# Designing a nanobody against a Kitasatospora recombinase family protein

A phenylalanine sits among the leucines, alanines and small polar residues of a mostly helical site on the target, a recombinase family protein from Kitasatospora. All structures and effects on binding described here come from a predictive model, with nothing measured at the bench.

Target sequence: MTLSPARARAAIYLRCYPYDRWEMLSQLHALQDHAAALGLACPRVLIDSVGSSCLERAGLRSLLAMAAAGDVDTVLVPGPWAFSLDEPTARSVAGFLHSTGAQVVELPRGLCAA

Starting nanobody: QVQLQESGGGLVQPGGSLRLSCAASGRIPSRYDTSWFRQAPGKEREFVAVAAWRGGLTFYADSVQGRFTVSRDDAKNTVYLQMNSLKPEDTAVYYCAIHYIDSSGRPYNYWGQGTQVTVSA

Backbone model:
Amino acid sequence: MTLSPARARAAIYLRCYPYDRWEMLSQLHALQDHAAALGLACPRVLIDSVGSSCLERAGLRSLLAMAAAGDVDTVLVPGPWAFSLDEPTARSVAGFLHSTGAQVVELPRGLCAA
Amino acid sequence: QVQLQESGGGLVQPGGSLRLSCAASGRIPSRYDTSWFRQAPGKEREFVAVAAWRGGLTFYADSVQGRFTVSRDDAKNTVYLQMNSLKPEDTAVYYCAIHYIDSSGRPYNYWGQGTQVTVSA
Repeated sequence: MTLSPARARAAIYLRCYPYDRWEMLSQLHALQDHAAALGLACPRVLIDSVGSSCLERAGLRSLLAMAAAGDVDTVLVPGPWAFSLDEPTARSVAGFLHSTGAQVVELPRGLCAA
Repeated sequence: QVQLQESGGGLVQPGGSLRLSCAASGRIPSRYDTSWFRQAPGKEREFVAVAAWRGGLTFYADSVQGRFTVSRDDAKNTVYLQMNSLKPEDTAVYYCAIHYIDSSGRPYNYWGQGTQVTVSA
């Protein structure tokens, strides 16, 4: 009751290659652990696979829609490249999230990226 | 205080086009992001489009990709949604929103009152 969904309104966003299931699970677990350390219970997990189909954008579109609607206030990612390998595009996505009031939290460098 | 007013809705036949406008009154910074949502009777509000100020980046719902286009006129503080090849399932009240951060880092999210779009034979 006192811990409303508004306080637990976190999302994890991952973008991963289909053949790197181990790396994807490792990043997901690290992000879930990091969310827990920050007191963010039950983040919504959104995953896009790198590929040639529009399915690889469904998670990102859901994330942006949630942010625009005010339904998420913290977005956890392994790094900015999760949004796009094109740096201007990645900055635009992060900027949009920020403009809606969501903050982007990246994994600390020593937890998962090494 | 910012107020948003959508306009340009109406009744149109399938295959037709409409251009929605979302005009902001009041002081708005030049760097703002926009989004469009729609809500049909008895359904949840549905994402339509997002447009970021930097780089002209846009994202669209799968159901409207290739048919709808977001644009803006910074001189008029107005955002547009061009809707082409309209289908009956596009019938909804369309809402625009703008999002920005002020000089102190505080986020602002403003929503319009909505404009009705009806697509029927």

Numbering runs sequentially along each chain rather than following an antibody scheme. Edits always refer to the binder and are made on the running best, initially the starting nanobody.

## Trial 1

R54T, F59Y, Y108T and N109L come together. Binder Arg54 lies near the target's like-charged Arg91, Phe59 rests against target Leu60 and Leu64, Tyr108 grazes target Ser99, and Asn109 hydrogen-bonds to target Thr100's backbone. The modelled interaction gets much weaker, with no reliable placement of the binder. A hydroxyl beside the leucines may be costly, though any of these edits could be responsible.

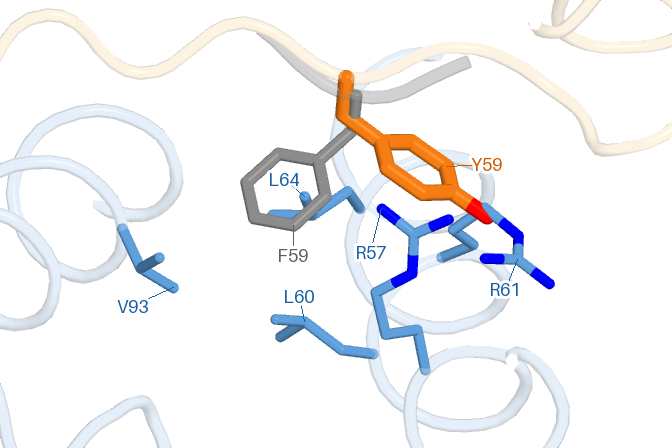
F59Y overlaid on the earlier pose near target Leu60, Arg61 and Leu64, with the old side chain gray, the new one orange and target residues blue. Dashes in these pictures mark polar contacts in a single prediction; the text follows the consensus of the predictions, so the two can differ.

## Trial 2

The edits are D33H, V50F, P107H and N109H. Binder Asp33 and Val50 touch target Phe96, with Asp33 also hydrogen-bonding to target Ser99. Binder Pro107 and Asn109 meet target Gly101 and Thr100, respectively. The result is a far weaker modelled interaction. Every replacement is larger, so crowding is plausible.

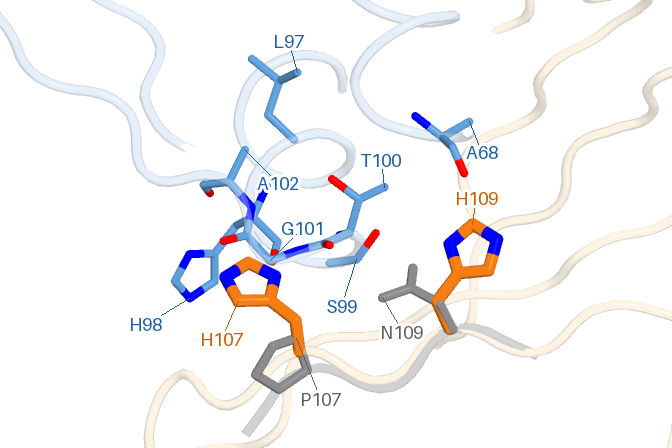
P107H and N109H on the earlier pose, near target Ser99, Thr100 and Gly101.

## Trial 3

L57S, H99N and I101K alter CDR2 and CDR3. Binder Leu57 touches target Ser92, His99 nestles among target Ala68, Phe96, Ser99 and Thr100, and Ile101 lies against target His98 and Ser99. The modelled interaction weakens, and its geometry is uncertain. Asparagine may cover that patch less well than the histidine ring.

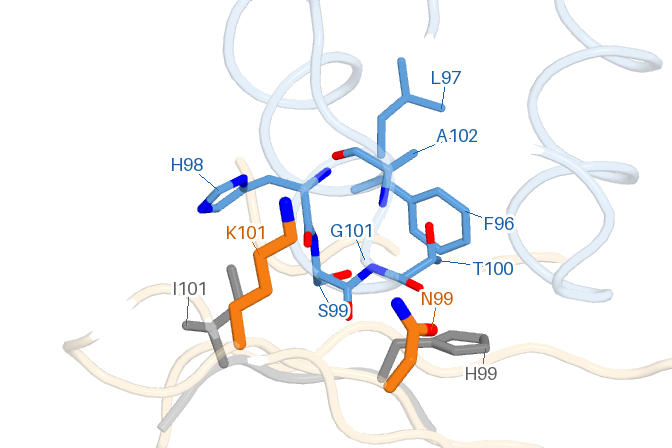
H99N and I101K on the earlier pose, near target Phe96, His98 and Ser99.

## Trial 4

A52Q lengthens binder Ala52, which just reaches target Ser92, while H99T replaces the ring against target Phe96 and its neighbours. This gives a weaker modelled interaction without a dependable structure. Losing the histidine is a suspect shared with trial 3, although neither trial isolates it.

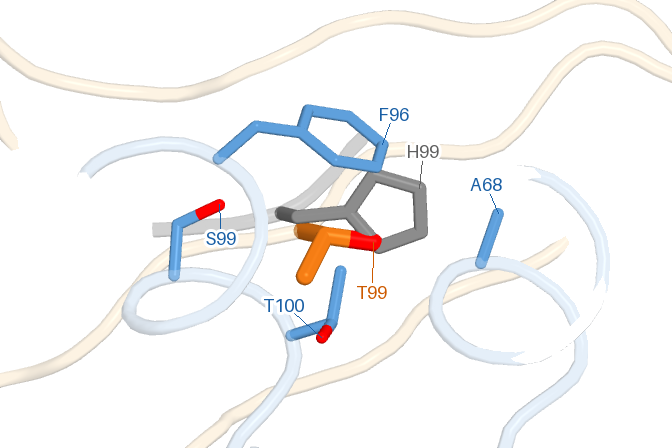
H99T on the earlier pose, near target Ala68, Phe96, Ser99 and Thr100.

## Trial 5

R54I, F59P, I101Y and N109Y change the binder residues facing target Ser92, Leu60, His98 and Thr100, respectively. The modelled interaction weakens sharply. Proline may disturb the binder's backbone while removing an aromatic ring from the target's leucines.

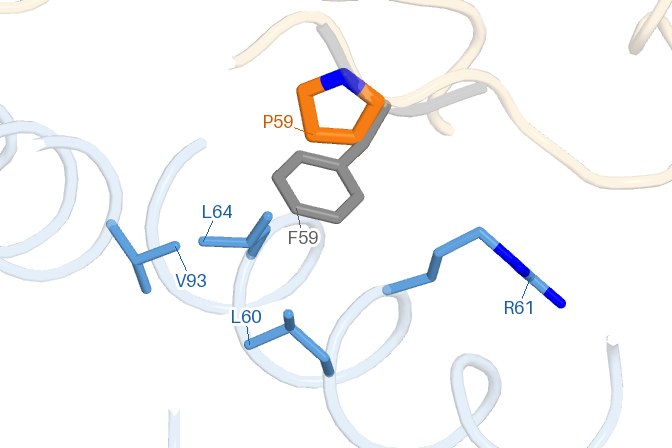
F59P on the earlier pose, near target Leu60, Arg61, Leu64 and Val93.

## Trial 6

G55Y adds a side chain where binder Gly55 has no consistent contact, and I101R replaces the isoleucine against target His98 and Ser99. The modelled interaction gets stronger, and both edits enter the running best.

Binder Tyr55 lies against target Pro88, Arg91 and Ser92 and hydrogen-bonds to that arginine. Binder Arg101 hydrogen-bonds to the side chain of target His98 and the backbones of target His98 and Gly101. A backbone hydrogen bond also appears between binder Tyr100 and target Ser99. The tyrosine probably extends coverage of the helix, while arginine supplies donors around its end.

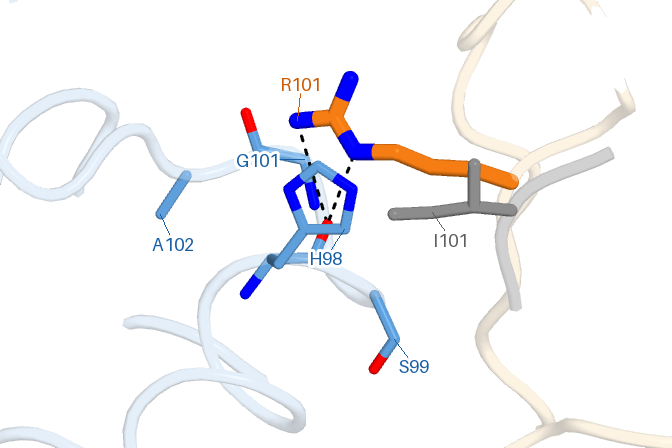
I101R beside target His98, Ser99 and Gly101.

## Trial 7

D33F and V50I change the binder residues against target Phe96. With them, R101L replaces the arginine bonded to target His98 and Gly101, and Y108D replaces the tyrosine skimming target Ser99. The modelled interaction becomes much weaker, and the binder's position is unsettled. Extra bulk around target Phe96, lost hydrogen bonds, or both could explain it.

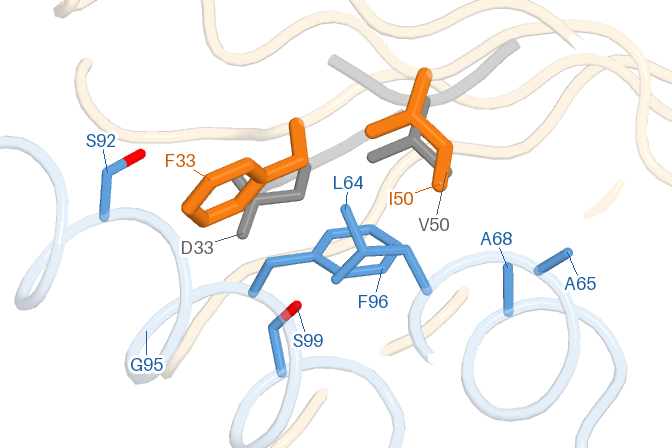
D33F and V50I near target Leu64, Phe96 and Ser99.

## Trial 8

Y55G and R101I reverse trial 6, removing side chains bonded to target Arg91 and His98. Y100G and N109Q change residues bonded to the backbones of target Ser99 and Thr100. A far weaker modelled interaction follows. The reversals probably surrender the earlier gain, and glycine may loosen CDR3.

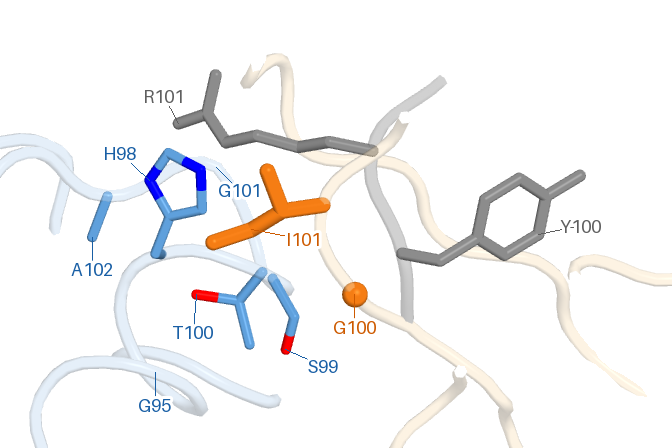
R101I and Y100G on the earlier pose, near target His98, Ser99 and Gly101.

## Trial 9

The edits are A52V, P107Y and Y108H. In the running best, binder Ala52 touches target Phe96, Pro107 meets target Gly101, and Tyr108 brushes target Ser99. The modelled interaction weakens greatly. Compact, rigid proline may fit against the target's glycine in a way tyrosine cannot.

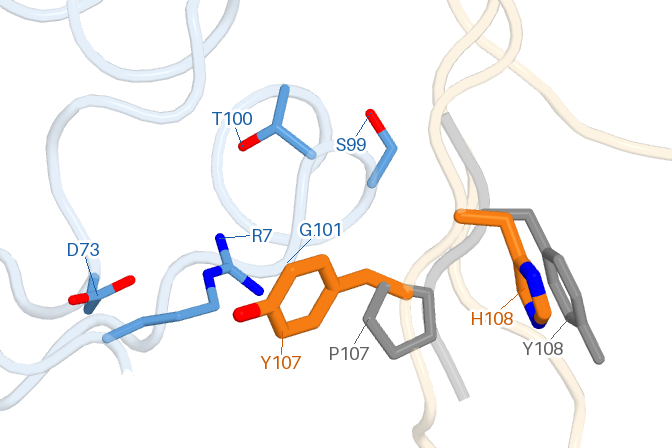
P107Y and Y108H on the earlier pose, near target Ser99, Thr100 and Gly101.

## Trial 10

D33L replaces the binder aspartate touching target Phe96 and bonded to target Ser99. V50L enlarges the valine against target Leu64 and Phe96. Together they make the modelled interaction much weaker, leaving no trustworthy contacts to inspect. Leucine generally suits an aromatic neighbour, so poor shape or lost polarity is a likelier cause.

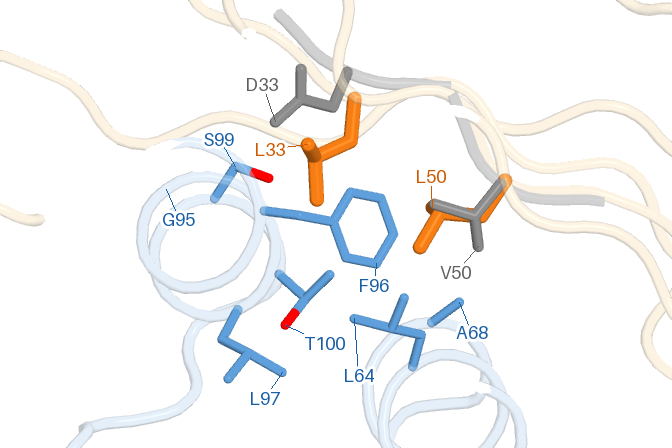
D33L and V50L on the earlier pose, near target Leu64, Phe96 and Ser99.

## Trial 11

T34I alters binder Thr34, at the fringe of target Phe96, and V50Y replaces the valine against target Leu64 and Phe96. The modelled interaction is far weaker. Phenylalanine, isoleucine, leucine and tyrosine at binder position 50 all accompany large losses, suggesting limited room, though none is tested alone.

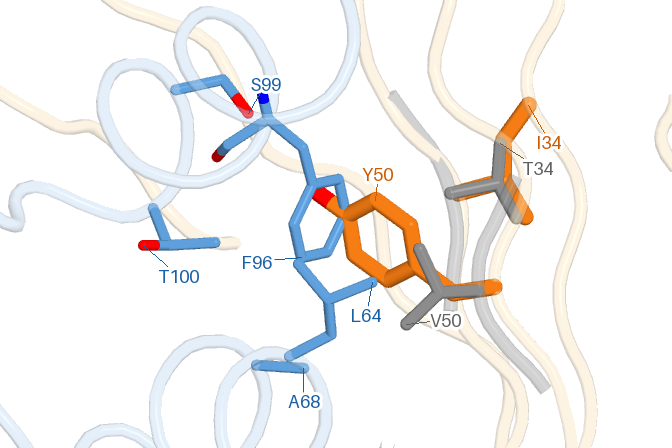
V50Y and T34I on the earlier pose, near target Leu64, Ala68 and Phe96.

## Trial 12

D33N neutralizes the binder aspartate beside target Phe96 and Ser99. L57T shortens the leucine against target Ser92 and Val93, and Y108Q replaces the tyrosine grazing target Ser99. The modelled interaction strengthens, making this the running best.

Binder Asn33 keeps the aspartate's contacts, Thr57 adds a hydrogen bond to target Ser92, and Gln108 stays peripheral. Binder Ala52 leaves target Phe96, and hydrogen bonds disappear from binder Tyr60 to target Arg61 and from binder Arg101 to target His98's side chain. The new bond, or removing a charge beside a nonpolar ring, may outweigh those losses.

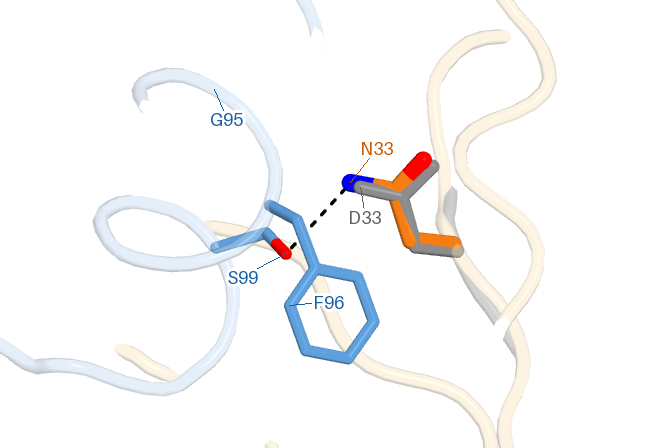
D33N beside target Gly95, Phe96 and Ser99.

## Trial 13

S35M, A52H and Q108T are combined. Binder Ala52 now rests on target Ser92, while Ser35 and Gln108 only skim target Ala68 and Ser99, respectively. The modelled interaction gets much weaker. Those modest contacts do not explain the loss, though methionine or histidine may fit poorly.

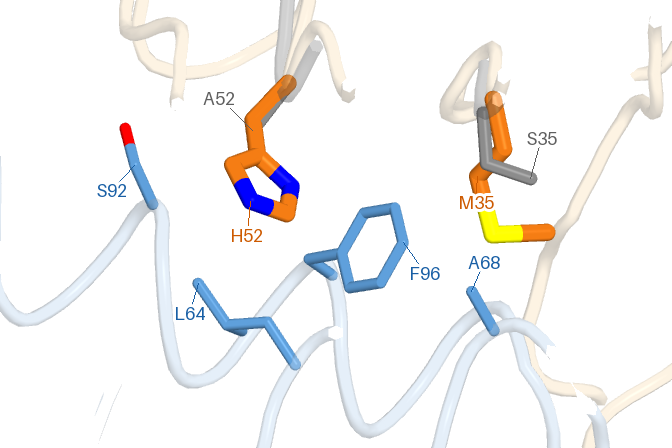
A52H and S35M on the earlier pose, near target Ala68, Ser92 and Phe96.

## Trial 14

The edits are N33K, Y55L, F59Y and N109H. Binder Asn33, Tyr55 and Asn109 hydrogen-bond to target Ser99, Arg91 and Thr100, respectively, and binder Phe59 covers target Leu60, Leu64 and Val93. This set weakens the modelled interaction severely. Disrupted bonds, a charge beside target Phe96 and a hydroxyl among nonpolar residues could all contribute.

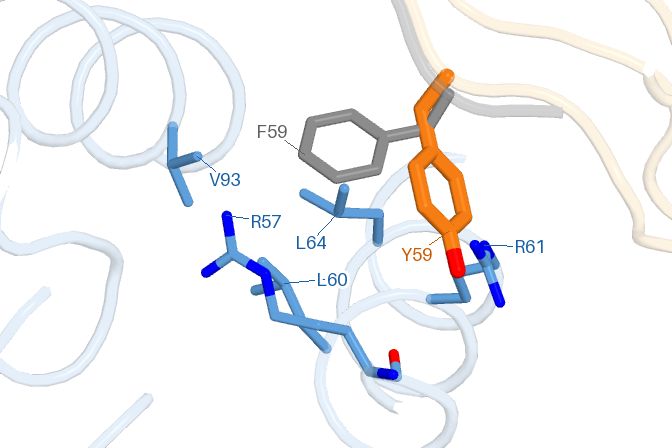
F59Y on the earlier pose, near target Leu60, Leu64 and Val93.

## Trial 15

A52L and T57L change the binder residues against target Ser92. R101L replaces the arginine bonded to the backbones of target His98 and Gly101, and N109Q lengthens the amide at target Thr100. The modelled interaction gets stronger, and all these edits are carried forward.

Binder Leu52 reaches target Val93 and Phe96, Leu101 rests on target His98 and Ser99, and Gln109 keeps the bond to target Thr100's backbone. Binder Leu57 only grazes target Thr89 and Val93. Elsewhere, binder Arg45 bonds to target Ala69's backbone, Val50 regains target Leu64, and Phe59 meets target Arg61. Binder Asn33 loses its bond to target Ser99, and Tyr55 leaves target Arg91.

Better nonpolar packing plausibly compensates for the lost bonds. R101L and N109Q also occur in trials 7 and 8, so an edit's value cannot be read from one combination.

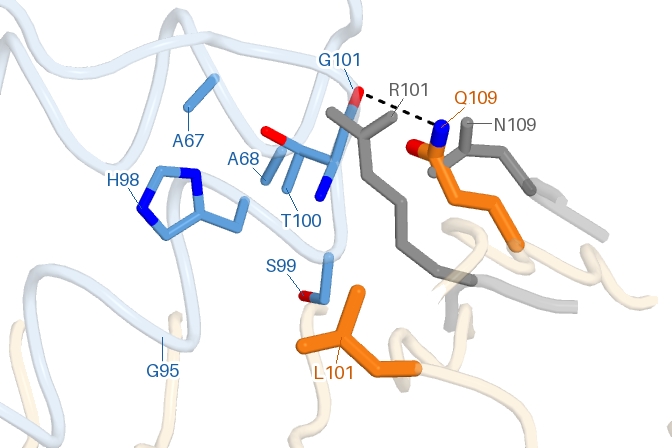
R101L and N109Q beside target His98, Ser99 and Thr100.

## Trial 16

N33H, Y55L, F59V and P107K span the interface. Binder Asn33 touches target Phe96, and Tyr55 meets target Pro88 and Ser92. Binder Phe59 covers target Leu60, Arg61 and Leu64, and Pro107 lies against target Ser99 and Gly101. The modelled interaction comes out far weaker, with no clear binding geometry. Lost aromatic surface and crowding at positions 33 and 107 are possible causes.

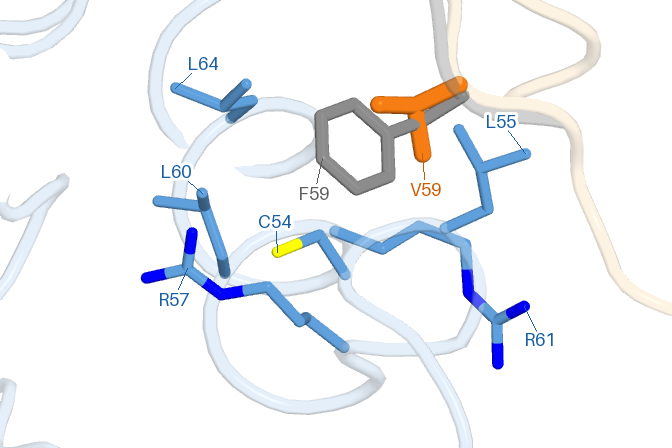
F59V on the earlier pose, near target Leu60, Arg61 and Leu64.

## What the predictions favor

The overall best design comes from trial 15, with a modelled interaction far stronger than the starting nanobody's and a confidently predicted interface. It carries D33N, A52L, G55Y, I101L, Y108Q and N109Q, with position 57 back at leucine.

Final sequence: QVQLQESGGGLVQPGGSLRLSCAASGRIPSRYNTSWFRQAPGKEREFVAVALWRYGLTFYADSVQGRFTVSRDDAKNTVYLQMNSLKPEDTAVYYCAIHYLDSSGRPQQYWGQGTQVTVSA

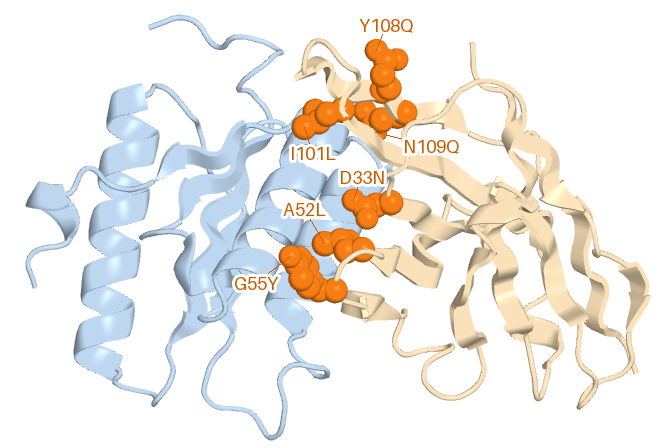
The final complex, with the target pale blue, the binder pale orange and side chains that differ from the start as orange spheres.

Because edits always come in groups, individual preferences are inferences. The predictions favor surrounding target Phe96 with a neutral amide at binder position 33, valine at 50, leucine at 52 and histidine at 99. Shape seems important at 52, where valine, glutamine and histidine all accompany losses.

On the neighbouring target helix, the models favor binder Phe59 against the leucines. The unedited binder framework supports it through Phe37, Arg45, Phe47 and a salt bridge from Asp62 to target Arg61. Around the edges, the favored binder residues are tyrosine at 55, leucine or arginine at 101, proline at 107, and an amide at 109 that can reach the target's backbone.

The predictions argue against enlarging binder Val50, putting bulky residues at 33 or 107, replacing the amide at 109 with another type of side chain, or giving up binder Tyr55, Phe59 or His99.